User: The target is a nucleotidyltransferase domain-containing protein from Candidatus Rokubacteria bacterium: MSVLAAVTALLTAHRTRFALIGAAAMAVHGVSRATSDLDLLVVNVECLQTSYWKSSELGGADVAIHAGDVDDPLAGVIRIRESEASQPLDLVVGRGPWVPAVLQRARDAEIEGVRLPVATPSDLILLKLYAGGSQDAWDIEQLLAAGDSAAIGAAVERELPALPTEARHLWRRIRG

The starting design is a 71-residue minibinder: GAYELYAFRVARYGEKFIRENPKISEEDRRELESLISQIEEDLENGGSSDRIFELVFALQKAIRRVRRQLR

In silico complex, binder last:
């Protein structure tokens, strides 16, 4: 069983909502990046407890948990690695009123033989605007082009008020 | 990915913290700015995610220490 399959089964068993994000999710929508990174979004802060990850399905996988402070913009991150040489599976624990809706809108798709919720193109754009990385403009343009650009853009604009001001400025630069 | 999202947001939070607290000593401000710059450099240049992880943790610890000193 792959780490992705084991983690998704464990999240499901705990009734934790999650979604595939990042490069793998973009690939589901036809936006390829040269990467094998696997990234999940959750909101359940119980994932930041070591006891949450005690499962025979994970075997001896290494689980590194980094909890954020109460003032941090995200609640934390979890890195799960089968071995030192293995590609990690990362989970970010989101914070903020817009994040649960990202999980609710996610739609099932298949990756590496595992069916799991995948974030929509508009929500992937929201996450990139929130992150604000220097290369995100190109990814955002590709995501807009991956479907109905007007509908995707409108969905992004509906959620923008909940994001920090710099995310709105980035969006305007890309659209402008 | 998820880790990059986390690292960028912590770095931006550090920038906001510096901006909102002009009474931070020059020594502390330089420490915070150095950690932020290292995180952003590694994110842009494809640095080791393990190193970025350690830098993020160091920045969070430094912010907590400086915040206590501003009471």
């Amino acid at each position: 069983m792959s780490v992705l399959a084991a983690v998704t089964a464990l999240l499901t068993a705990h009734r934790t909502r999650f979604a595939l994000i990042g490069a793998a999710a973009m690939a589901v929508h036809g936006v390829s990046r040269a990467t094998s990174d696997l990234d999940l979004l959750v909101v359940n802060v119980e994932c930041l407890q070591t006891s949450y990850w005690k499962s025979s399905e994970l075997g001896g996988a290494d689980v590194a948990i980094h909890a954020g402070d109460v003032d941090d913009p995200l609640a934390g991150v979890i890195r799960i690695r089968e071995s030192e040489a293995s590609q990690p599976l990362d989970l970010v624990v989101g914070r903020g009123p817009w994040v649960p809706a990202v999980l609710q809108r996610a739609r099932d798709a298949e990756i590496e033989g595992v069916r799991l919720p995948v974030a929509t193109p508009s929500d992937l754009i929201l996450l990139k605007l929130y992150a604000g990385g220097s290369q995100d403009a190109w990814d955002i343009e590709q995501l807009l082009a991956a479907g109905d650009s007007a509908a995707i853009g409108a969905a992004v604009e509906r959620e923008l008020p909940a994001l920090p001001t710099e995310a709105r400025h980035l969006w305007r630069r890309i659209r402008g | 990915g998820a880790y990059e999202l986390y690292a960028f947001r912590v770095a931006r939070y550090g920038e906001k913290f510096i901006r909102e607290n002009p009474k931070i000593s020059e020594e502390d401000r330089r420490e915070l700015e150095s950690l932020i710059s290292q995180i952003e450099e590694d994110l842009e240049n494809g640095g080791s995610s393990d190193r970025i992880f350690e830098l993020v943790f160091a920045l969070q610890k430094a912010i907590r220490r400086v915040r206590r000193q501003l009471r």

How does it sit?

Advisor: Its first helix lays L5, Y6 and R9 across a largely nonpolar target patch that includes L74, V92 and Y130. From its third helix, F53 rests against target H66 and V77, while D50 pairs with target R79 and R81. All structures and binding outcomes here are predictions, with no measurements behind them.

User: Determine whether binding rises after the binder mutation R68K.

Advisor: No, predicted binding stays flat, so R68 remains. Neither arginine nor lysine makes lasting contact with the target from this spot in helix 3.

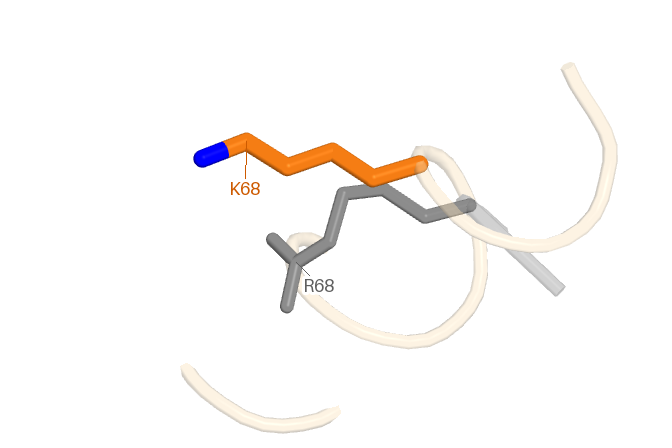
R68K, with the old side chain gray and the new one orange; target residues, blue in close-ups, are too distant to appear. Throughout, dashed lines are the polar contacts of just the one model drawn; only those that persist from model to model count as bonds in the text.

User: How does R9Y/F53H compare with the running best in affinity?

Advisor: It is predicted to fall far short. Binder R9 had a salt bridge to target E166 and a hydrogen bond to the Y130 backbone, while binder F53 covered target V77. The variant cannot be placed reliably, and neither mutation can be singled out.

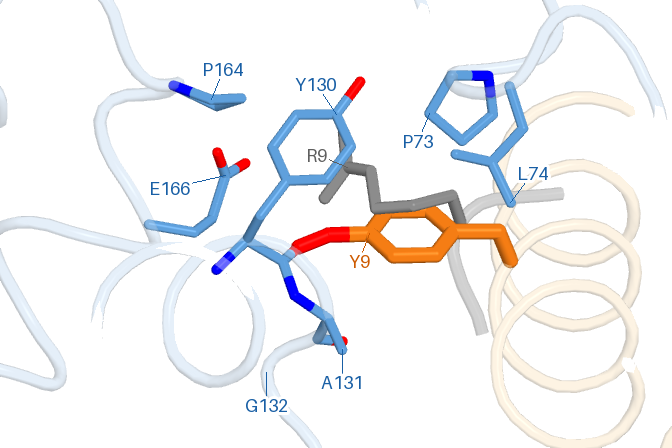
R9Y, with target residues including L74, Y130 and E166.

User: Can L5H/Y6R be regarded as beneficial for engaging the target?

Advisor: No, it is predicted to be highly detrimental. No dependable binding arrangement emerges. Binder L5 and Y6 covered target L74, V77, V92 and A131, a greasy surface that probably suits polar or charged replacements poorly.

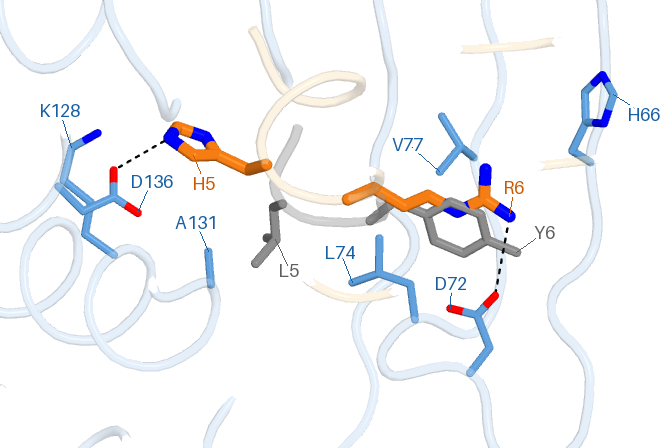
L5H/Y6R, with target residues including L74, V77 and A131.

User: Determine whether binding rises after F8L.

Advisor: No, modelled binding stays level, and the starting design remains the running best. In helix 1, leucine keeps phenylalanine's contact with target A131 but loses G133, suggesting that the ring is dispensable.

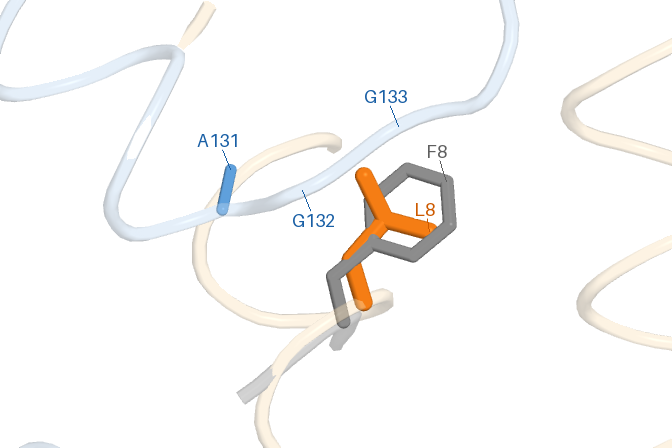
F8L beside target A131, G132 and G133.

User: I would like to know how F53Y compares with the running best.

Advisor: It outperforms it by a wide predicted margin and becomes the running best. The ring stays on target V77, trades H66 for R79, and hydrogen-bonds to D90. Tyrosine's hydroxyl probably helps by reaching the carboxylate while the ring preserves nonpolar packing. Binder F57 also gains contact with target V77, and binder Y13 bonds to the target's D71 backbone.

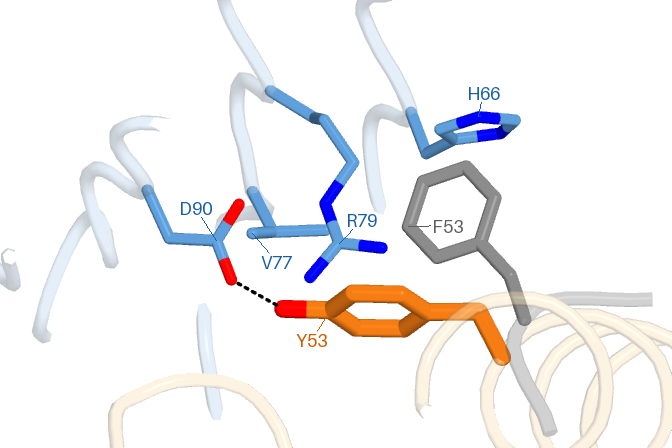
F53Y among target H66, V77, R79 and D90.

User: Can F57H/Q60K be considered beneficial?

Advisor: No, it is strongly detrimental to computed binding. In helix 3, K60 replaces glutamine's hydrogen bond to target D72 with a salt bridge, but H57 gives up phenylalanine's packing against target H66 and V77. That loss may outweigh an exposed charge pair, though this round does not separate the mutations.

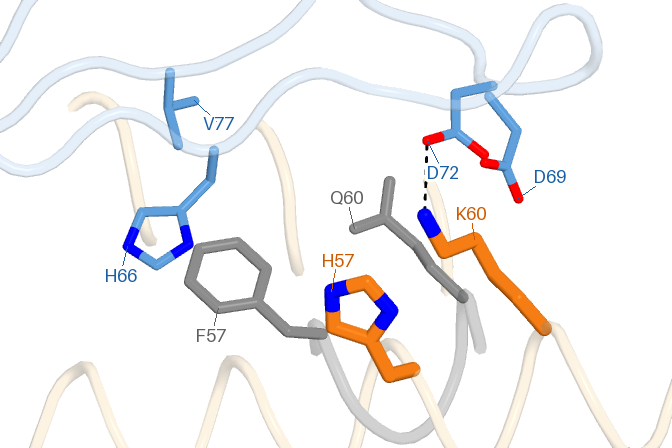
F57H/Q60K with target H66, D69, D72 and V77.

User: Determine whether binding rises after Y13N/E44I.

Advisor: No, predicted binding falls sharply. The shorter N13 in helix 1 still touches target P73 but loses tyrosine's packing and backbone hydrogen bond at D71. Binder Y53 also loses its bond to target D90. Position 44 in helix 2 only grazes target S134 before and after, so Y13N seems the likelier cause.

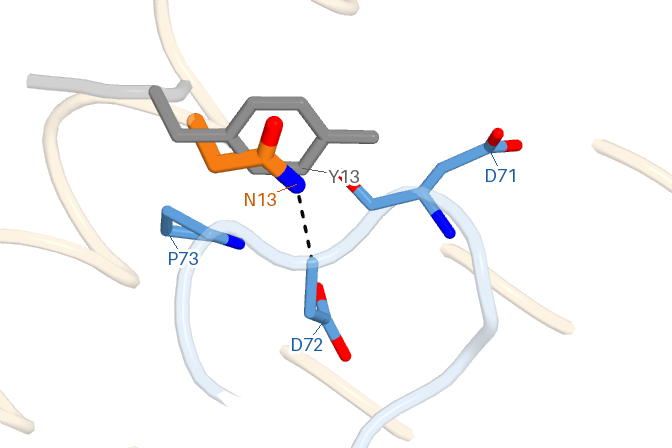
Y13N beside target D71, D72 and P73.

User: How does Y13H/F57R compare with the running best?

Advisor: Its expected affinity falls far short. H13 stays against target D71 and P73 without the backbone hydrogen bond, and R57 leaves target H66 and V77. Binder Y53 again loses its bond to target D90. Arginine may be a poor substitute for a ring lying on valine, but either mutation could contribute.

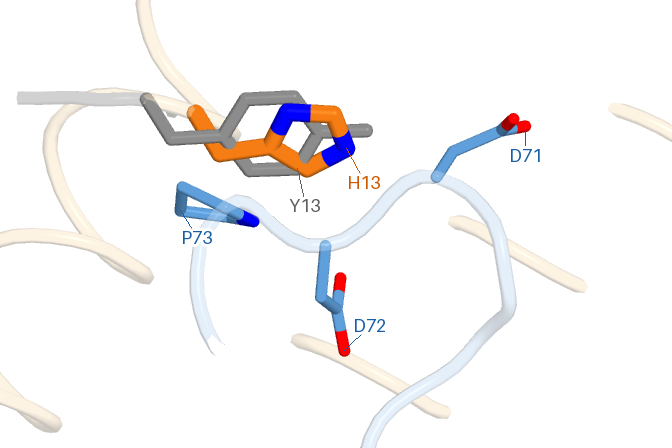
Y13H near target D71, D72 and P73.

User: Can Y6H be regarded as beneficial?

Advisor: No, it is very detrimental in the prediction. Histidine retains target L74 and V77 but loses G76, while binder L5 and R9 slip off target V92 and L74, respectively. The smaller, more polar ring apparently supports this cluster less well.

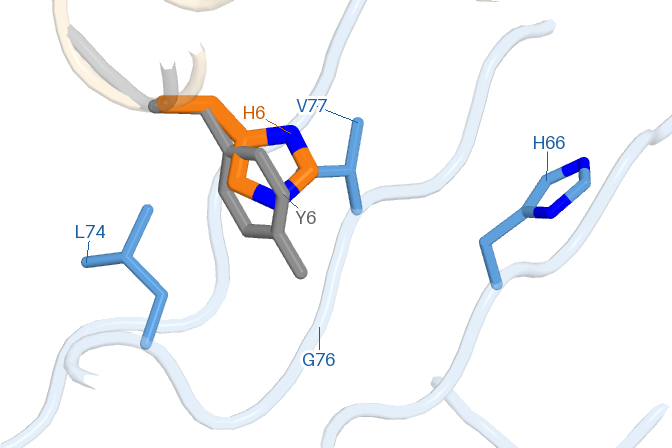
Y6H with target H66, L74, G76 and V77.

User: Determine whether binding rises after Y3S/V10M.

Advisor: Yes, predicted binding rises, and both mutations join F53Y in the running best. In the binder's opening loop, Y3 only brushed the target, whereas S3 bonds through its backbone to target D90. In helix 1, the longer M10 settles onto target P73, which valine scarcely reached. Binder A2 lets go of target D39 and D90, while binder G1 bonds to target D37 and binder L5 reaches target L127. The reseated loop, the added packing or both may be responsible.

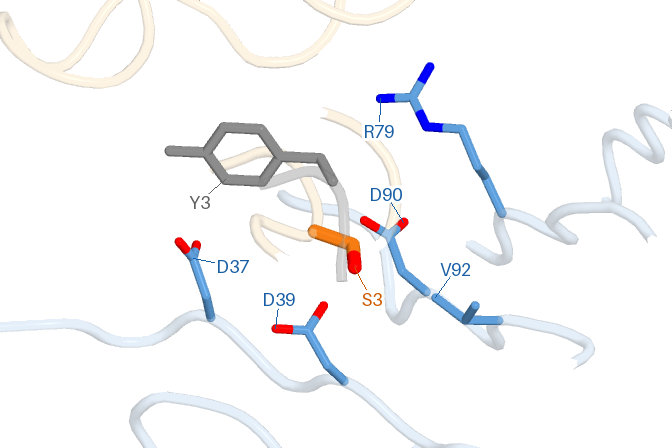
Y3S, with target residues including D37, D39 and D90.

User: I would like to know how R12N/Y53L compares in affinity.

Advisor: It is predicted to fall short of the running best. L53 keeps target R79 but loses V77 and D90, having neither ring nor hydroxyl to offer. In helix 1, N12 bonds to the backbone of target A131, where arginine used G132. Either change could matter.

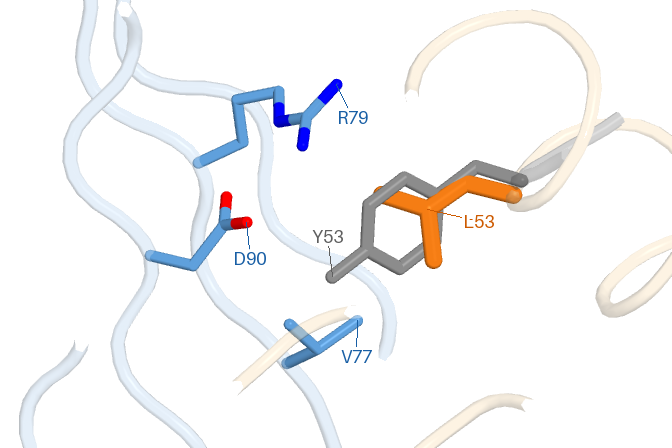
Y53L beside target V77, R79 and D90.

User: Is G1S beneficial for engaging the target?

Advisor: No, it is detrimental to modelled binding. The backbone bonds from binder position 1 to target D37 and from binder S3 to target D90 disappear, and binder A2 returns to target D39. Glycine's flexibility may allow a loop arrangement that serine disfavors.

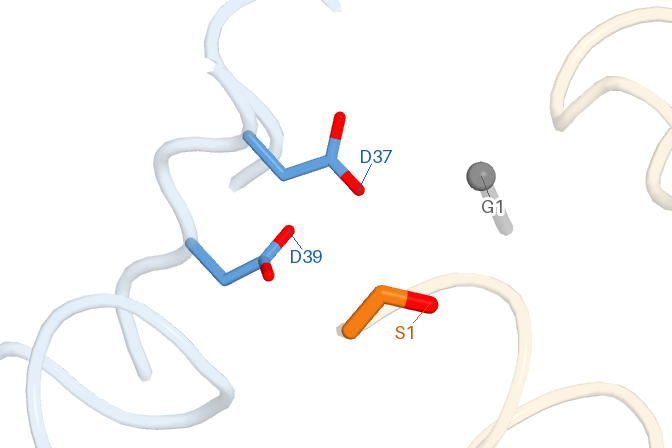
G1S near target D37 and D39, with the old binder laid onto the new pose.

User: Determine whether binding rises after Y13H alone.

Advisor: No, computed binding stays flat, so Y13 is kept. Histidine loses contact with target D72 but preserves the P73 packing and D71 backbone bond. This points toward F57R as the problem in Y13H/F57R, although the running best has since changed.

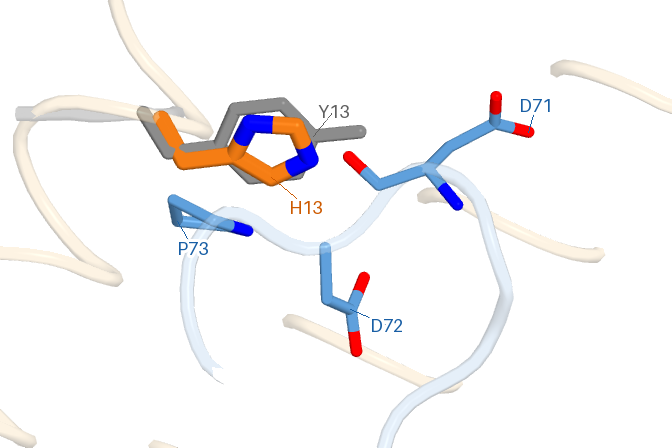
Y13H alongside target D71, D72 and P73.

User: How does R9V compare with the running best?

Advisor: It falls short in predicted affinity. Valine still meets target P73, L74 and Y130, but the E166 salt bridge and the hydrogen bonds to the Y130 and A131 backbones are gone. The site seems to want arginine's charged tip as well as its nonpolar stem.

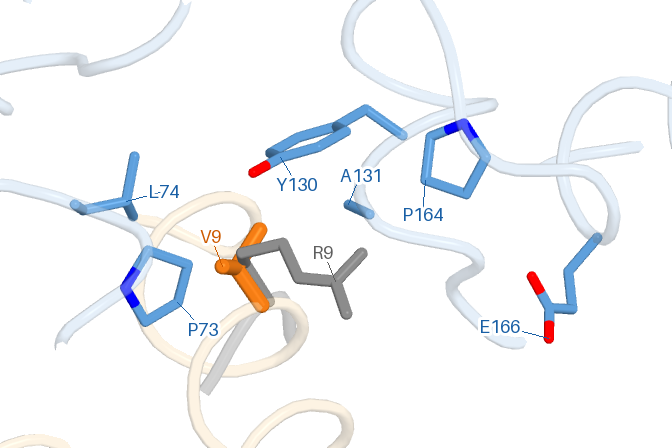
R9V, with target residues including P73, Y130 and E166.

User: Can R12N/Y13H be regarded as beneficial?

Advisor: No, it is predicted to be inconsequential and is not carried forward. N12 loses arginine's packing on target G132 but bonds to the A131 and G132 backbones, while H13 holds target D71 and P73. Since R12N is tolerated here, Y53L probably explains the decline with R12N/Y53L.

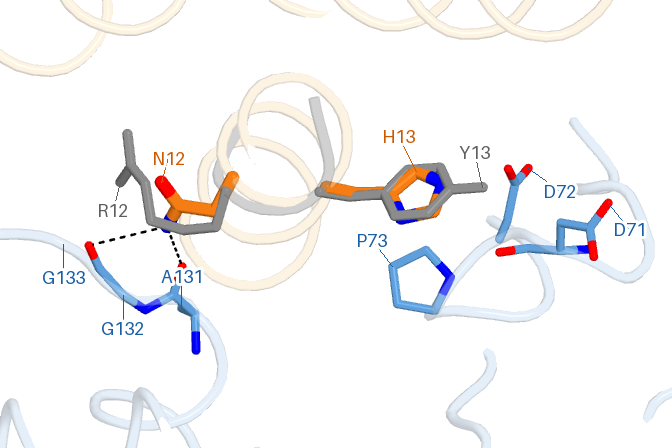
R12N/Y13H, with target residues including D71, P73, A131 and G132.

User: Determine whether binding rises after L5M/E44D.

Advisor: No, it is expected to fall. M5 touches target V92, L127, Y130 and A131 just as leucine did, and D44 keeps the hydrogen bond to target S134, so the local contacts do not explain it. Elsewhere, binder S3 and Q60 lose bonds to target D90 and H66, respectively, perhaps reflecting a shifted fit.

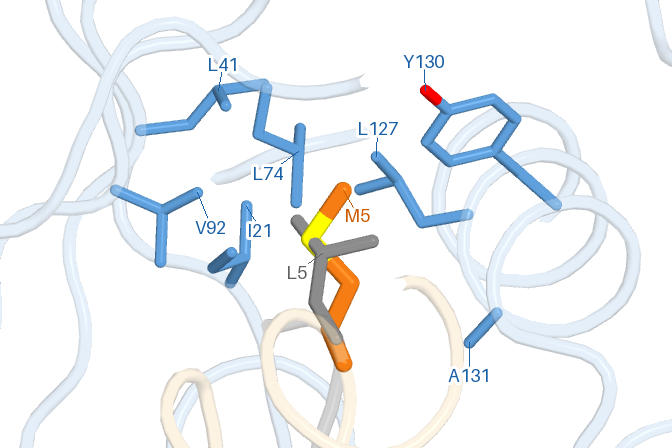
L5M, with target residues including V92, L127, Y130 and A131.

User: Which design is best overall?

Advisor: The one carrying Y3S/V10M/F53Y, which has a confidently modelled interface and is predicted to bind far better than the start: GASELYAFRMARYGEKFIRENPKISEEDRRELESLISQIEEDLENGGSSDRIYELVFALQKAIRRVRRQLR

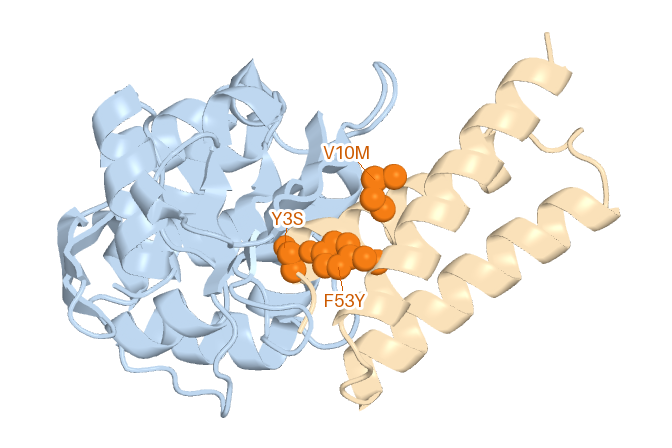
The whole final complex, with the target pale blue, the binder pale orange and the side chains changed by Y3S/V10M/F53Y as orange spheres.

User: What does this target want from a binder?

Advisor: The predictions favor nonpolar packing bordered by well-placed polar groups. In helix 1, that means leucine at 5 and tyrosine at 6 over the target's L74, V77, V92 and Y130 surface, with arginine at 9 reaching target E166. Position 13 suits a ring that can bond to the target's D71 backbone, either tyrosine or histidine, while 8 tolerates leucine and 12 appears to accept asparagine.

In helix 3, tyrosine at 53 gives the clearest predicted gain, covering target V77 while bonding to D90, and phenylalanine at 57 appears worth keeping. Near the binder's N-terminus, glycine at 1 is favored, as is serine at 3 together with methionine at 10.

The predictions argue against histidine at 6, valine at 9 and serine at 1. Less directly, since the mutations came in pairs, they discourage polar or charged replacements at 5 and 57, asparagine at 13, and giving up the tyrosine at 53.